# Designing a minibinder against a putative archaeal urease

How can a small helical protein hold a surface that mixes oily side chains with charged ones? Nonpolar groups gain from burial, whereas a charge stripped of water needs a partner. The site considered here, on a putative urease from a Nitrosopumilales archaeon, presents both. All structures and binding effects described are computed, not measured.

Target sequence: MILINTFVKGDPDVPPITPKFEYDSSSEKIFLNGVNLIKDRLARNLRINLYETLMLYCAYIVSELRSGKTVASIQENANRILSPDKVMIGVPESIRKIVFDVIIDDRSKEIVTFEEPIPIVNYILIHKSEND

Starting binder: MSLKEEAEEILMKIIDLFKEYEKDITKKERKKIYRELRKNFKKMEKLLKKVKLSSMLMFVYKNLQNLLKEVEEEFPDDD

Folding the sequences together gives this model.
């Protein structure tokens, strides 16, 4: 059993969005089919919304943990999953920080934190002549 | 089968219909899929008055509702 609770924090001017989303491995088949649809849409160069982004991140975390990857490795690579051009306007600003509380088989609790997973700050800094 | 199992089957059918919609098919075939999508979303709306899905599956359903809105733009109800 894997449970994932999400907490999302955006820019200071953006109200915090806390989607009540609890990953439940008993419904995983349906969820992962939904994720495959999202991947098909990305392959067609369609921009994905906030809900699709969070589903993709949860699927990434589950897949990486099951492959034996560490939380540190998962966090280090989170900003390589999606670039700003792959998401709808406002999504990067809505998810500056995402905290995932992961509970696996009641044996361990892991906190996975994505800091700036869609790095628009670097894009803005480059266009505003900031160093990055 | 239970109402929960029926709702889950409808979710899977909706996902499969969107996958077919996105294939290289004719506009006539897409319109047929759109009609099936609307039929299944109506069934789901009725079921959700009687049964609760997990927060995870409700999140999936909300995403599918957003996708339906995109498809509706290709087929306005006013023909």
């Amino acid at each position: 059993m894997i449970l994932i609770n999400t907490f999302v924090k955006g820019d200071p001017d953006v109200p915090p969005i806390t989607p009540k989303f609890e990953y439940d491995s008993s419904s995983e088949k349906i969820f992962l089919n939904g994720v495959n649809l999202i991947k098909d849409r990305l392959a067609r160069n369609l921009r994905i919304n906030l809900y699709e982004t969070l589903m993709l991140y949860c699927a990434y975390i589950v897949s990486e943990l099951r492959s034996g990857k560490t939380v540190a490795s998962i966090q280090e690579n989170a900003n390589r999953i999606l670039s700003p051009d792959k998401v709808m306007i406002g999504v990067p600003e809505s998810i500056r920080k995402i905290v995932f509380d992961v509970i696996i088989d009641d044996r361990s609790k892991e906190i996975v934190t994505f800091e700036e997973p869609i790095p628009i700050v670097n894009y803005i800094l480059i266009h505003k002549s900031e160093n990055d | 089968m239970s109402l929960k199992e029926e709702a889950e089957e409808i979710l899977m059918k909706i996902i499969d219909l969107f996958k077919e919609y996105e294939k290289d098919i004719t506009k006539k075939e897409r319109k047929k899929i759109y009609r099936e999508l609307r039929k299944n979303f109506k069934k789901m709306e009725k079921l959700l008055k009687k049964v609760k899905l997990s927060s995870m599956l409700m999140f999936v359903y909300k995403n599918l509702q957003n996708l339906l809105k995109e498809v509706e733009e290709e087929f306005p109800d006013d023909d």

The 79-residue binder meets the target through its first and third helices. Each candidate is compared with the baseline, the best design so far. Replacements always refer to the binder.

## L11E/F18Y/E22K/E70K

Binder L11 and F18 touch target I30 and L37, while E22 and E70 form salt bridges to target R41, with E22 also reaching R44. The variant is predicted to bind far less strongly than the baseline. No reliable complex emerges, plausibly because lysines now face arginines and a charge replaces a nonpolar contact.

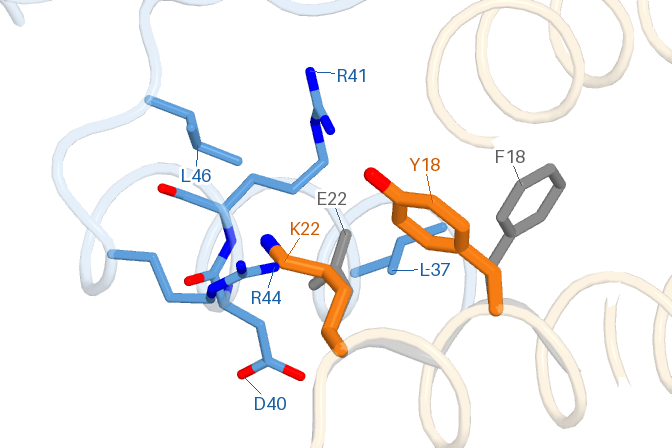
E22K and F18Y on the baseline pose near target L37, R41 and R44, with old side chains gray, new ones orange and target residues blue. Throughout, dashed lines are the polar contacts of just the one model drawn; only those that persist from model to model count as bonds in the text.

## M12T/S54T/S55D/M56G

Binder M12 touches target I30 and N33, S54 grazes target S27, S55 hydrogen-bonds to the target backbone, and M56 lies against target F21, Y23 and F31. Predicted binding is impaired. D55 and G56 contact target K20, but glycine's backbone hydrogen bond probably cannot repay the lost aromatic packing.

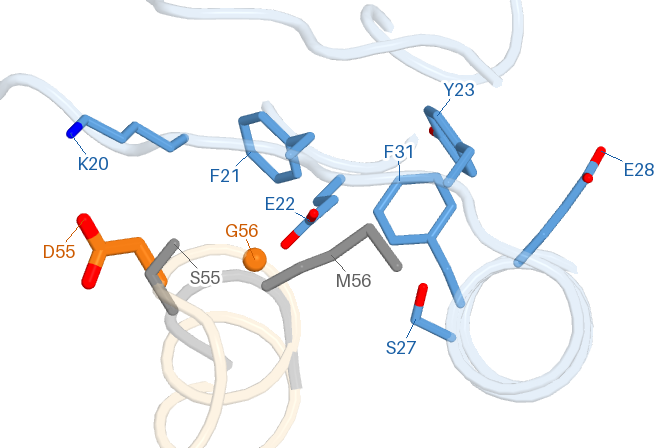
M56G and S55D near target K20, F21, Y23 and F31.

## M12E/F59M/E73K

Besides M12, this candidate changes E73, which has no lasting contact, and F59, which nestles among target P19, F21, Y51, L54 and M55. Its modelled interaction roughly matches the baseline's, and it is not retained. E12 still touches target I30, and M59 keeps target F21, Y51 and M55, suggesting that methionine can substitute here.

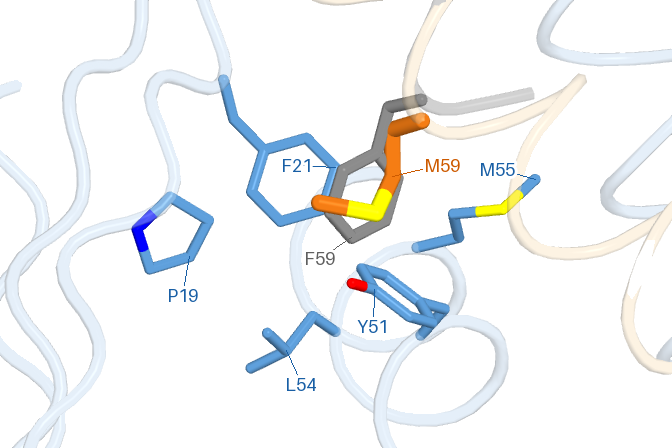
F59M among target F21, Y51 and M55.

## L11A/F18M/N63S/E70Y

Binder N63 rests against target E52, while L11, F18 and E70 meet target I30, L37 and R41. This combination greatly impairs predicted binding. M18 keeps its contact, but A11 and S63 hardly reach their partners and Y70 loses the salt bridge. Several losses probably add up.

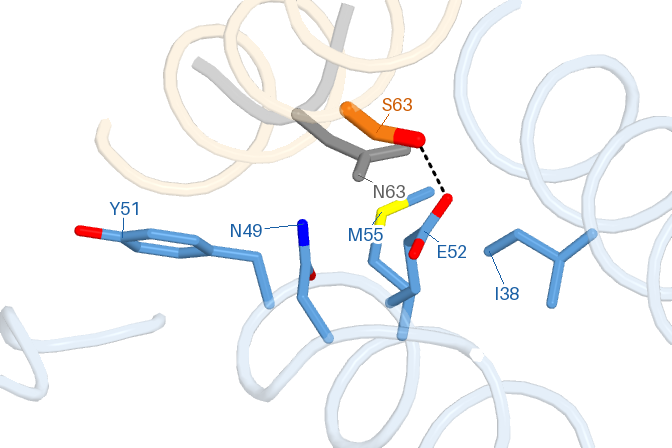
N63S near target E52 and M55.

## E22D/F59V/V60A

Binder E22 pairs with both target arginines, F59 occupies the nonpolar patch, and V60 touches target F31 and M55. Shortening all three sharply reduces computed binding. D22 keeps only target R41, V59 loses target P19 and L54, and A60 loses target F31, suggesting insufficient reach.

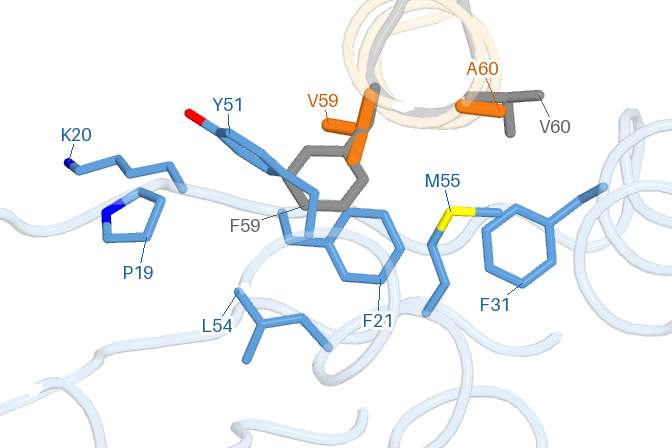
F59V and V60A near target F21, F31 and M55.

## K19Q/E22Y/R30K

Binder K19 hydrogen-bonds to target N33 and touches L37. Binder E22 holds its salt bridges, and R30 sits near the like-charged target R44. The change is predicted to enhance affinity and becomes the baseline.

Y22 lies against target L37, R41 and L46, hydrogen-bonding to R41 and, through a backbone interaction, to R44. Q19 keeps target L37, and K30 makes no lasting contact. Broader packing and reduced repulsion may outweigh the lost salt bridges, although their contributions cannot be separated.

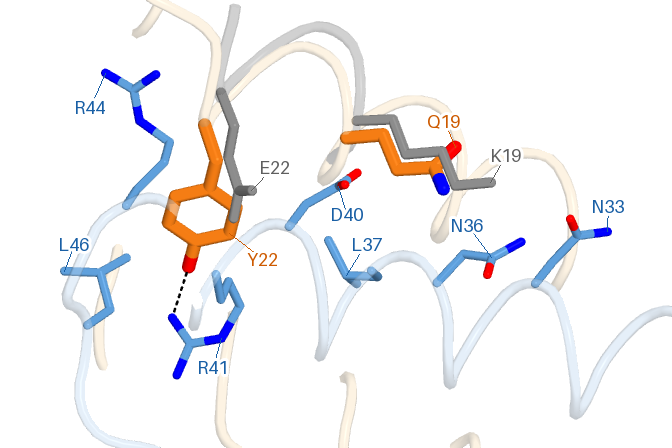
E22Y and K19Q near target N33, L37, R41, R44 and L46.

## Y22N/T26S/V60M

Binder Y22 spans target L37, R41 and L46, T26 is off the interface, and V60 meets target F31 and M55. The variant is expected to bind much less strongly than the baseline. M60 adds target I30 and G34, but N22 retains only target R44. Losing the ring is the likeliest cost.

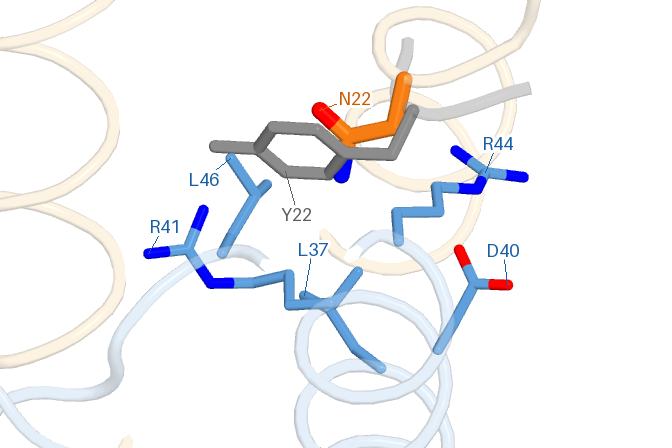
Y22N near target R41, R44 and L46.

## E8Y/S55R/L57A/L67W

Binder E8 and L57 touch target I30, S55 grazes target K20 and E22, and L67 rests on target R41. Computed binding is severely impaired. The binder shifts: R55 meets target Y51 and W67 meets target L37, which binder F18 and Q19 abandon. The bulkier residues may not fit the original arrangement.

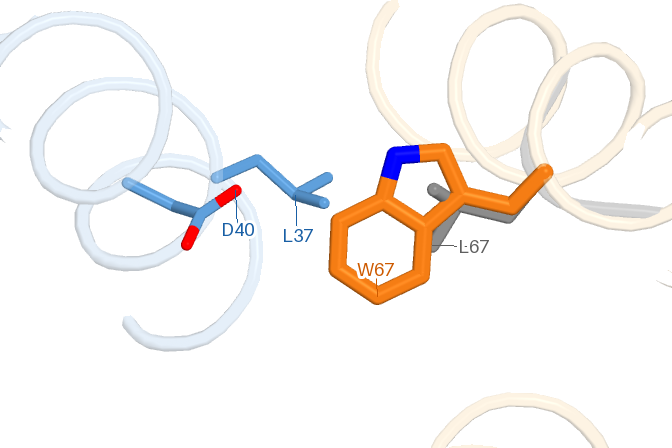
L67W near target L37 and D40, with the old binder laid onto the new pose.

## E8F/F18I/Q19N

Binder E8 touches target I30, and F18 and Q19 share target L37. The predicted interaction is far weaker than the baseline's. No dependable pose is available to explain this, though the shorter residues may cover target L37 poorly.

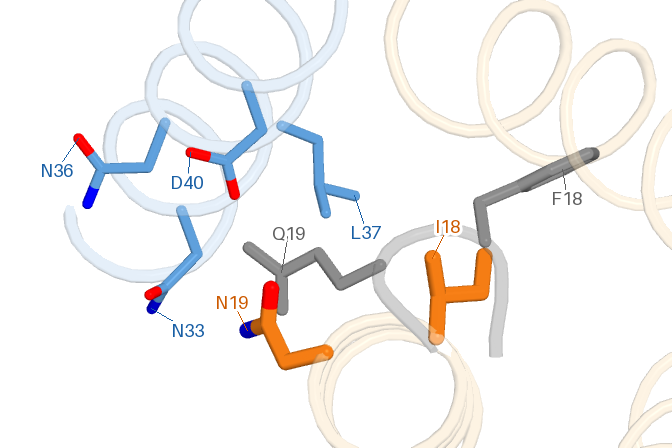
Q19N and F18I near target N33 and L37.

## V60E/L64Q/E70W

Binder V60 contacts target F31 and M55, L64 brushes target L37, and E70 pairs with target R41. These replacements greatly impair predicted binding and leave the pose uncertain. Burying a carboxylate against nonpolar residues is a likely penalty, alongside the removed salt bridge.

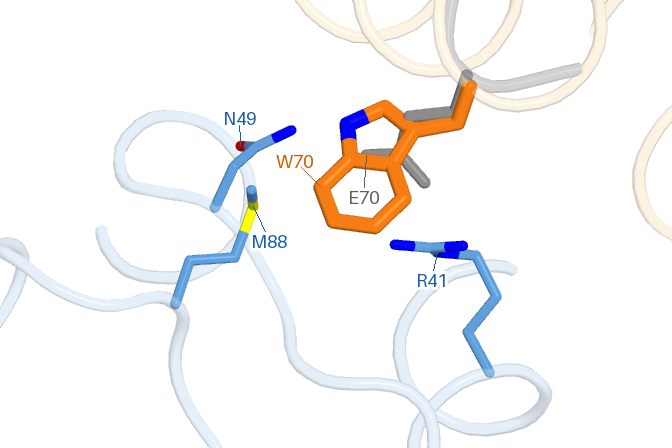
E70W on the baseline pose near target R41, N49 and M88.

## I15Q/N63K/L67K

Binder I15 touches target N33 and G34, N63 now hydrogen-bonds to target N49, and L67 rests on target R41. Introducing this set sharply reduces modelled binding, with no convincing complex. Two nonpolar contacts turn polar, and K67 may repel target R41.

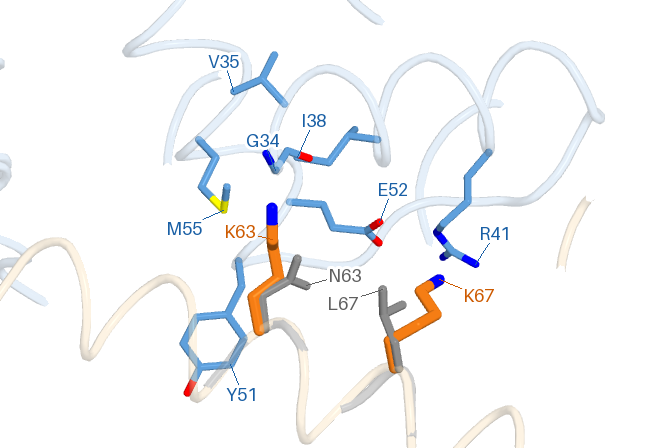
N63K and L67K on the baseline pose near target R41, Y51 and E52.

## Q19F/V60M/D78M

Binder Q19 touches target L37, V60 touches target F31 and M55, and D78 has no lasting contact. The combination is predicted to enhance affinity and becomes the baseline.

F19 spreads across target N36, L37 and D40, while M60 meets target I30 and M55 and M78 stays off the interface. Added nonpolar coverage is the probable benefit, even though binder Y22 loses target L37. The presence of V60M here also suggests it was not the main liability in Y22N/T26S/V60M.

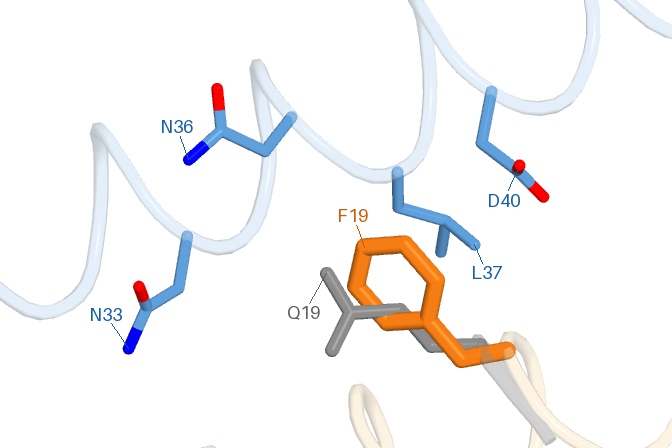
Q19F near target N36, L37 and D40.

## F19W/N63L/L64N

Binder F19 and L64 adjoin target L37, and N63 hydrogen-bonds to target N49. The variant is predicted to bind far less strongly than the baseline, and its placement is unreliable. Leucine cannot make that side-chain hydrogen bond, and tryptophan may be too large.

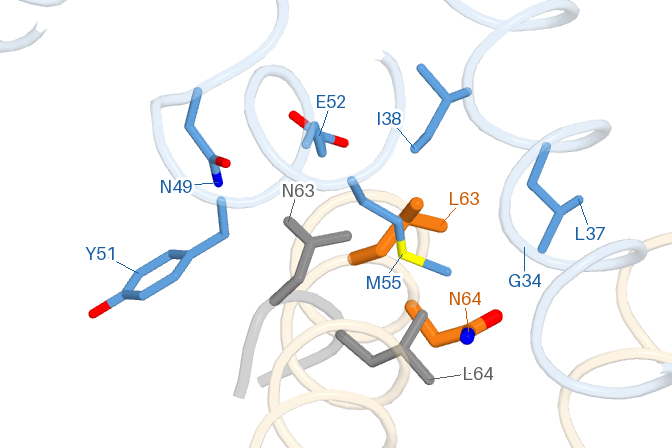
N63L and L64N near target L37, N49 and E52.

## I15H/M56N/F59Y

Binder I15 touches target N33 and L37, while M56 and F59 flank target F21. Expected binding is greatly impaired, with no trustworthy pose. Each replacement adds polar atoms to a packing position, where they may shed water without finding partners.

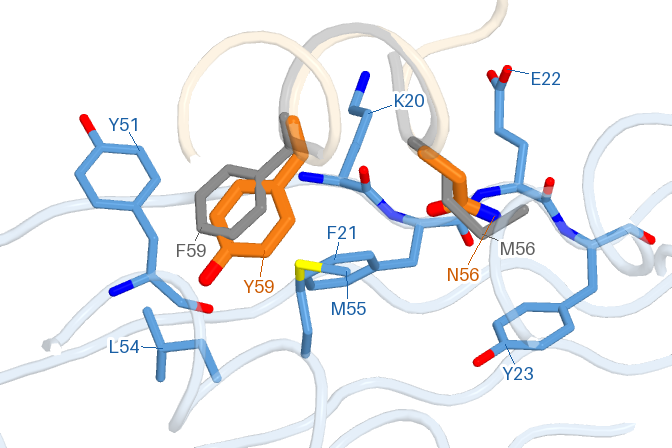
M56N and F59Y on the baseline pose near target F21, Y23 and Y51.

## F19Y/L64I/E70W

Binder F19 covers target N36, L37 and D40, whereas L64 and E70 now only graze the target. The computed interaction is much weaker than the baseline's. Y19 keeps the packing and hydrogen-bonds to the backbone of target L37, W70 meets target M88, and I64 loses contact. These contacts do not explain so large a decline.

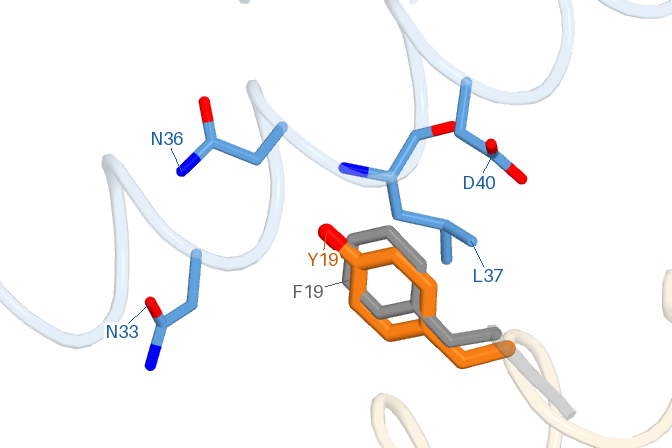
F19Y near target N36, L37 and D40.

## I10T/M56V/L64Y/N66V

Binder I10 is off the interface, M56 lies against target F21, Y23 and F31, L64 brushes target L37, and N66 brushes target N49 and Y51. This candidate improves predicted binding and becomes the baseline.

V56 preserves the aromatic contacts, V66 settles against target Y51, and binder S55 regains its hydrogen bond to the backbone of target E22. Y64 makes only light contact and T10 no lasting one. A closer fit of the third helix may be responsible.

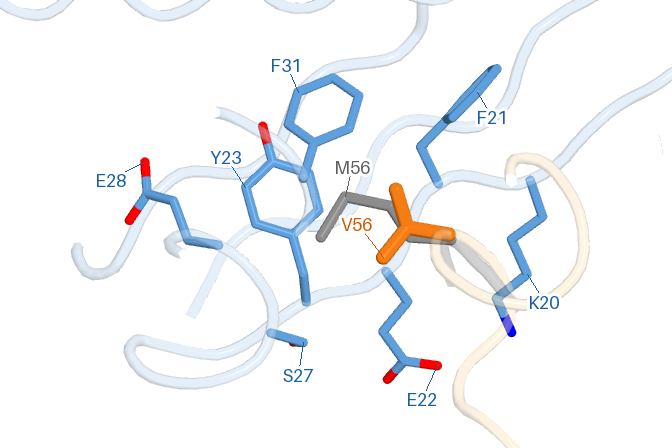
M56V near target F21, Y23 and F31.

## E8L/F18W/L57S

Binder E8 and L57 touch target I30, with L57 also meeting target S27, and F18 touches target L37. Together the replacements reduce modelled binding. L8 and W18 keep their partners, but S57 loses both and binder I15 leaves target L37. Thinner nonpolar packing probably contributes.

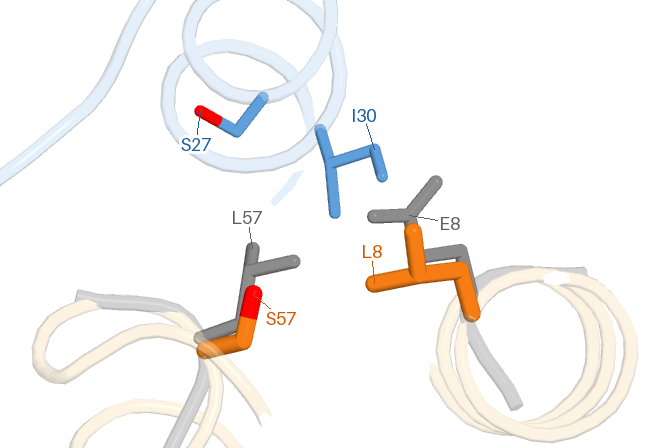
E8L and L57S near target S27 and I30.

## The resulting design

The best design carries I10T/K19F/E22Y/R30K/M56V/V60M/L64Y/N66V/D78M. It is predicted to bind far better than the start, with a confidently modelled interface.

Final binder: MSLKEEAEETLMKIIDLFFEYYKDITKKEKKKIYRELRKNFKKMEKLLKKVKLSSVLMFMYKNYQVLLKEVEEEFPDMD

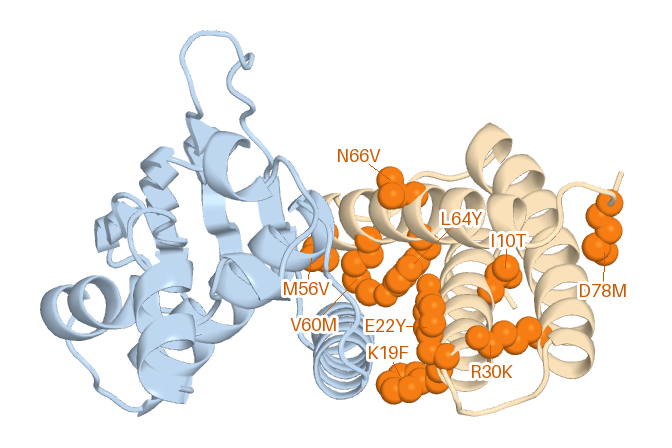
The final complex, with the target pale blue, the binder pale orange and side chains that differ from the start as orange spheres.

## What this target favors

Because replacements came in groups, individual preferences remain inferences. On the binder's third helix, the predictions favor nonpolar side chains: valine at 56 against the target's aromatic residues, leucine at 57 and methionine at 60 beside target I30, phenylalanine (or perhaps methionine) at 59 between target F21 and Y51, and valine at 66 and leucine at 67 against target Y51 and R41. Small polar residues supply hydrogen bonds, binder S55 to the target backbone and N63 to target N49.

On the first helix, they favor binder L11 against target I30, with I15, F18 and F19 around target L37. Tyrosine at 22 suits target R41, R44 and L46 by combining packing with hydrogen bonding.

The predictions argue against lysines facing the target's arginines, charged or polar groups at binder positions 11, 15, 56 and 60, and trimming packing residues to glycine, alanine or serine. Bulk alone is no remedy: every candidate introducing tryptophan has weaker predicted binding.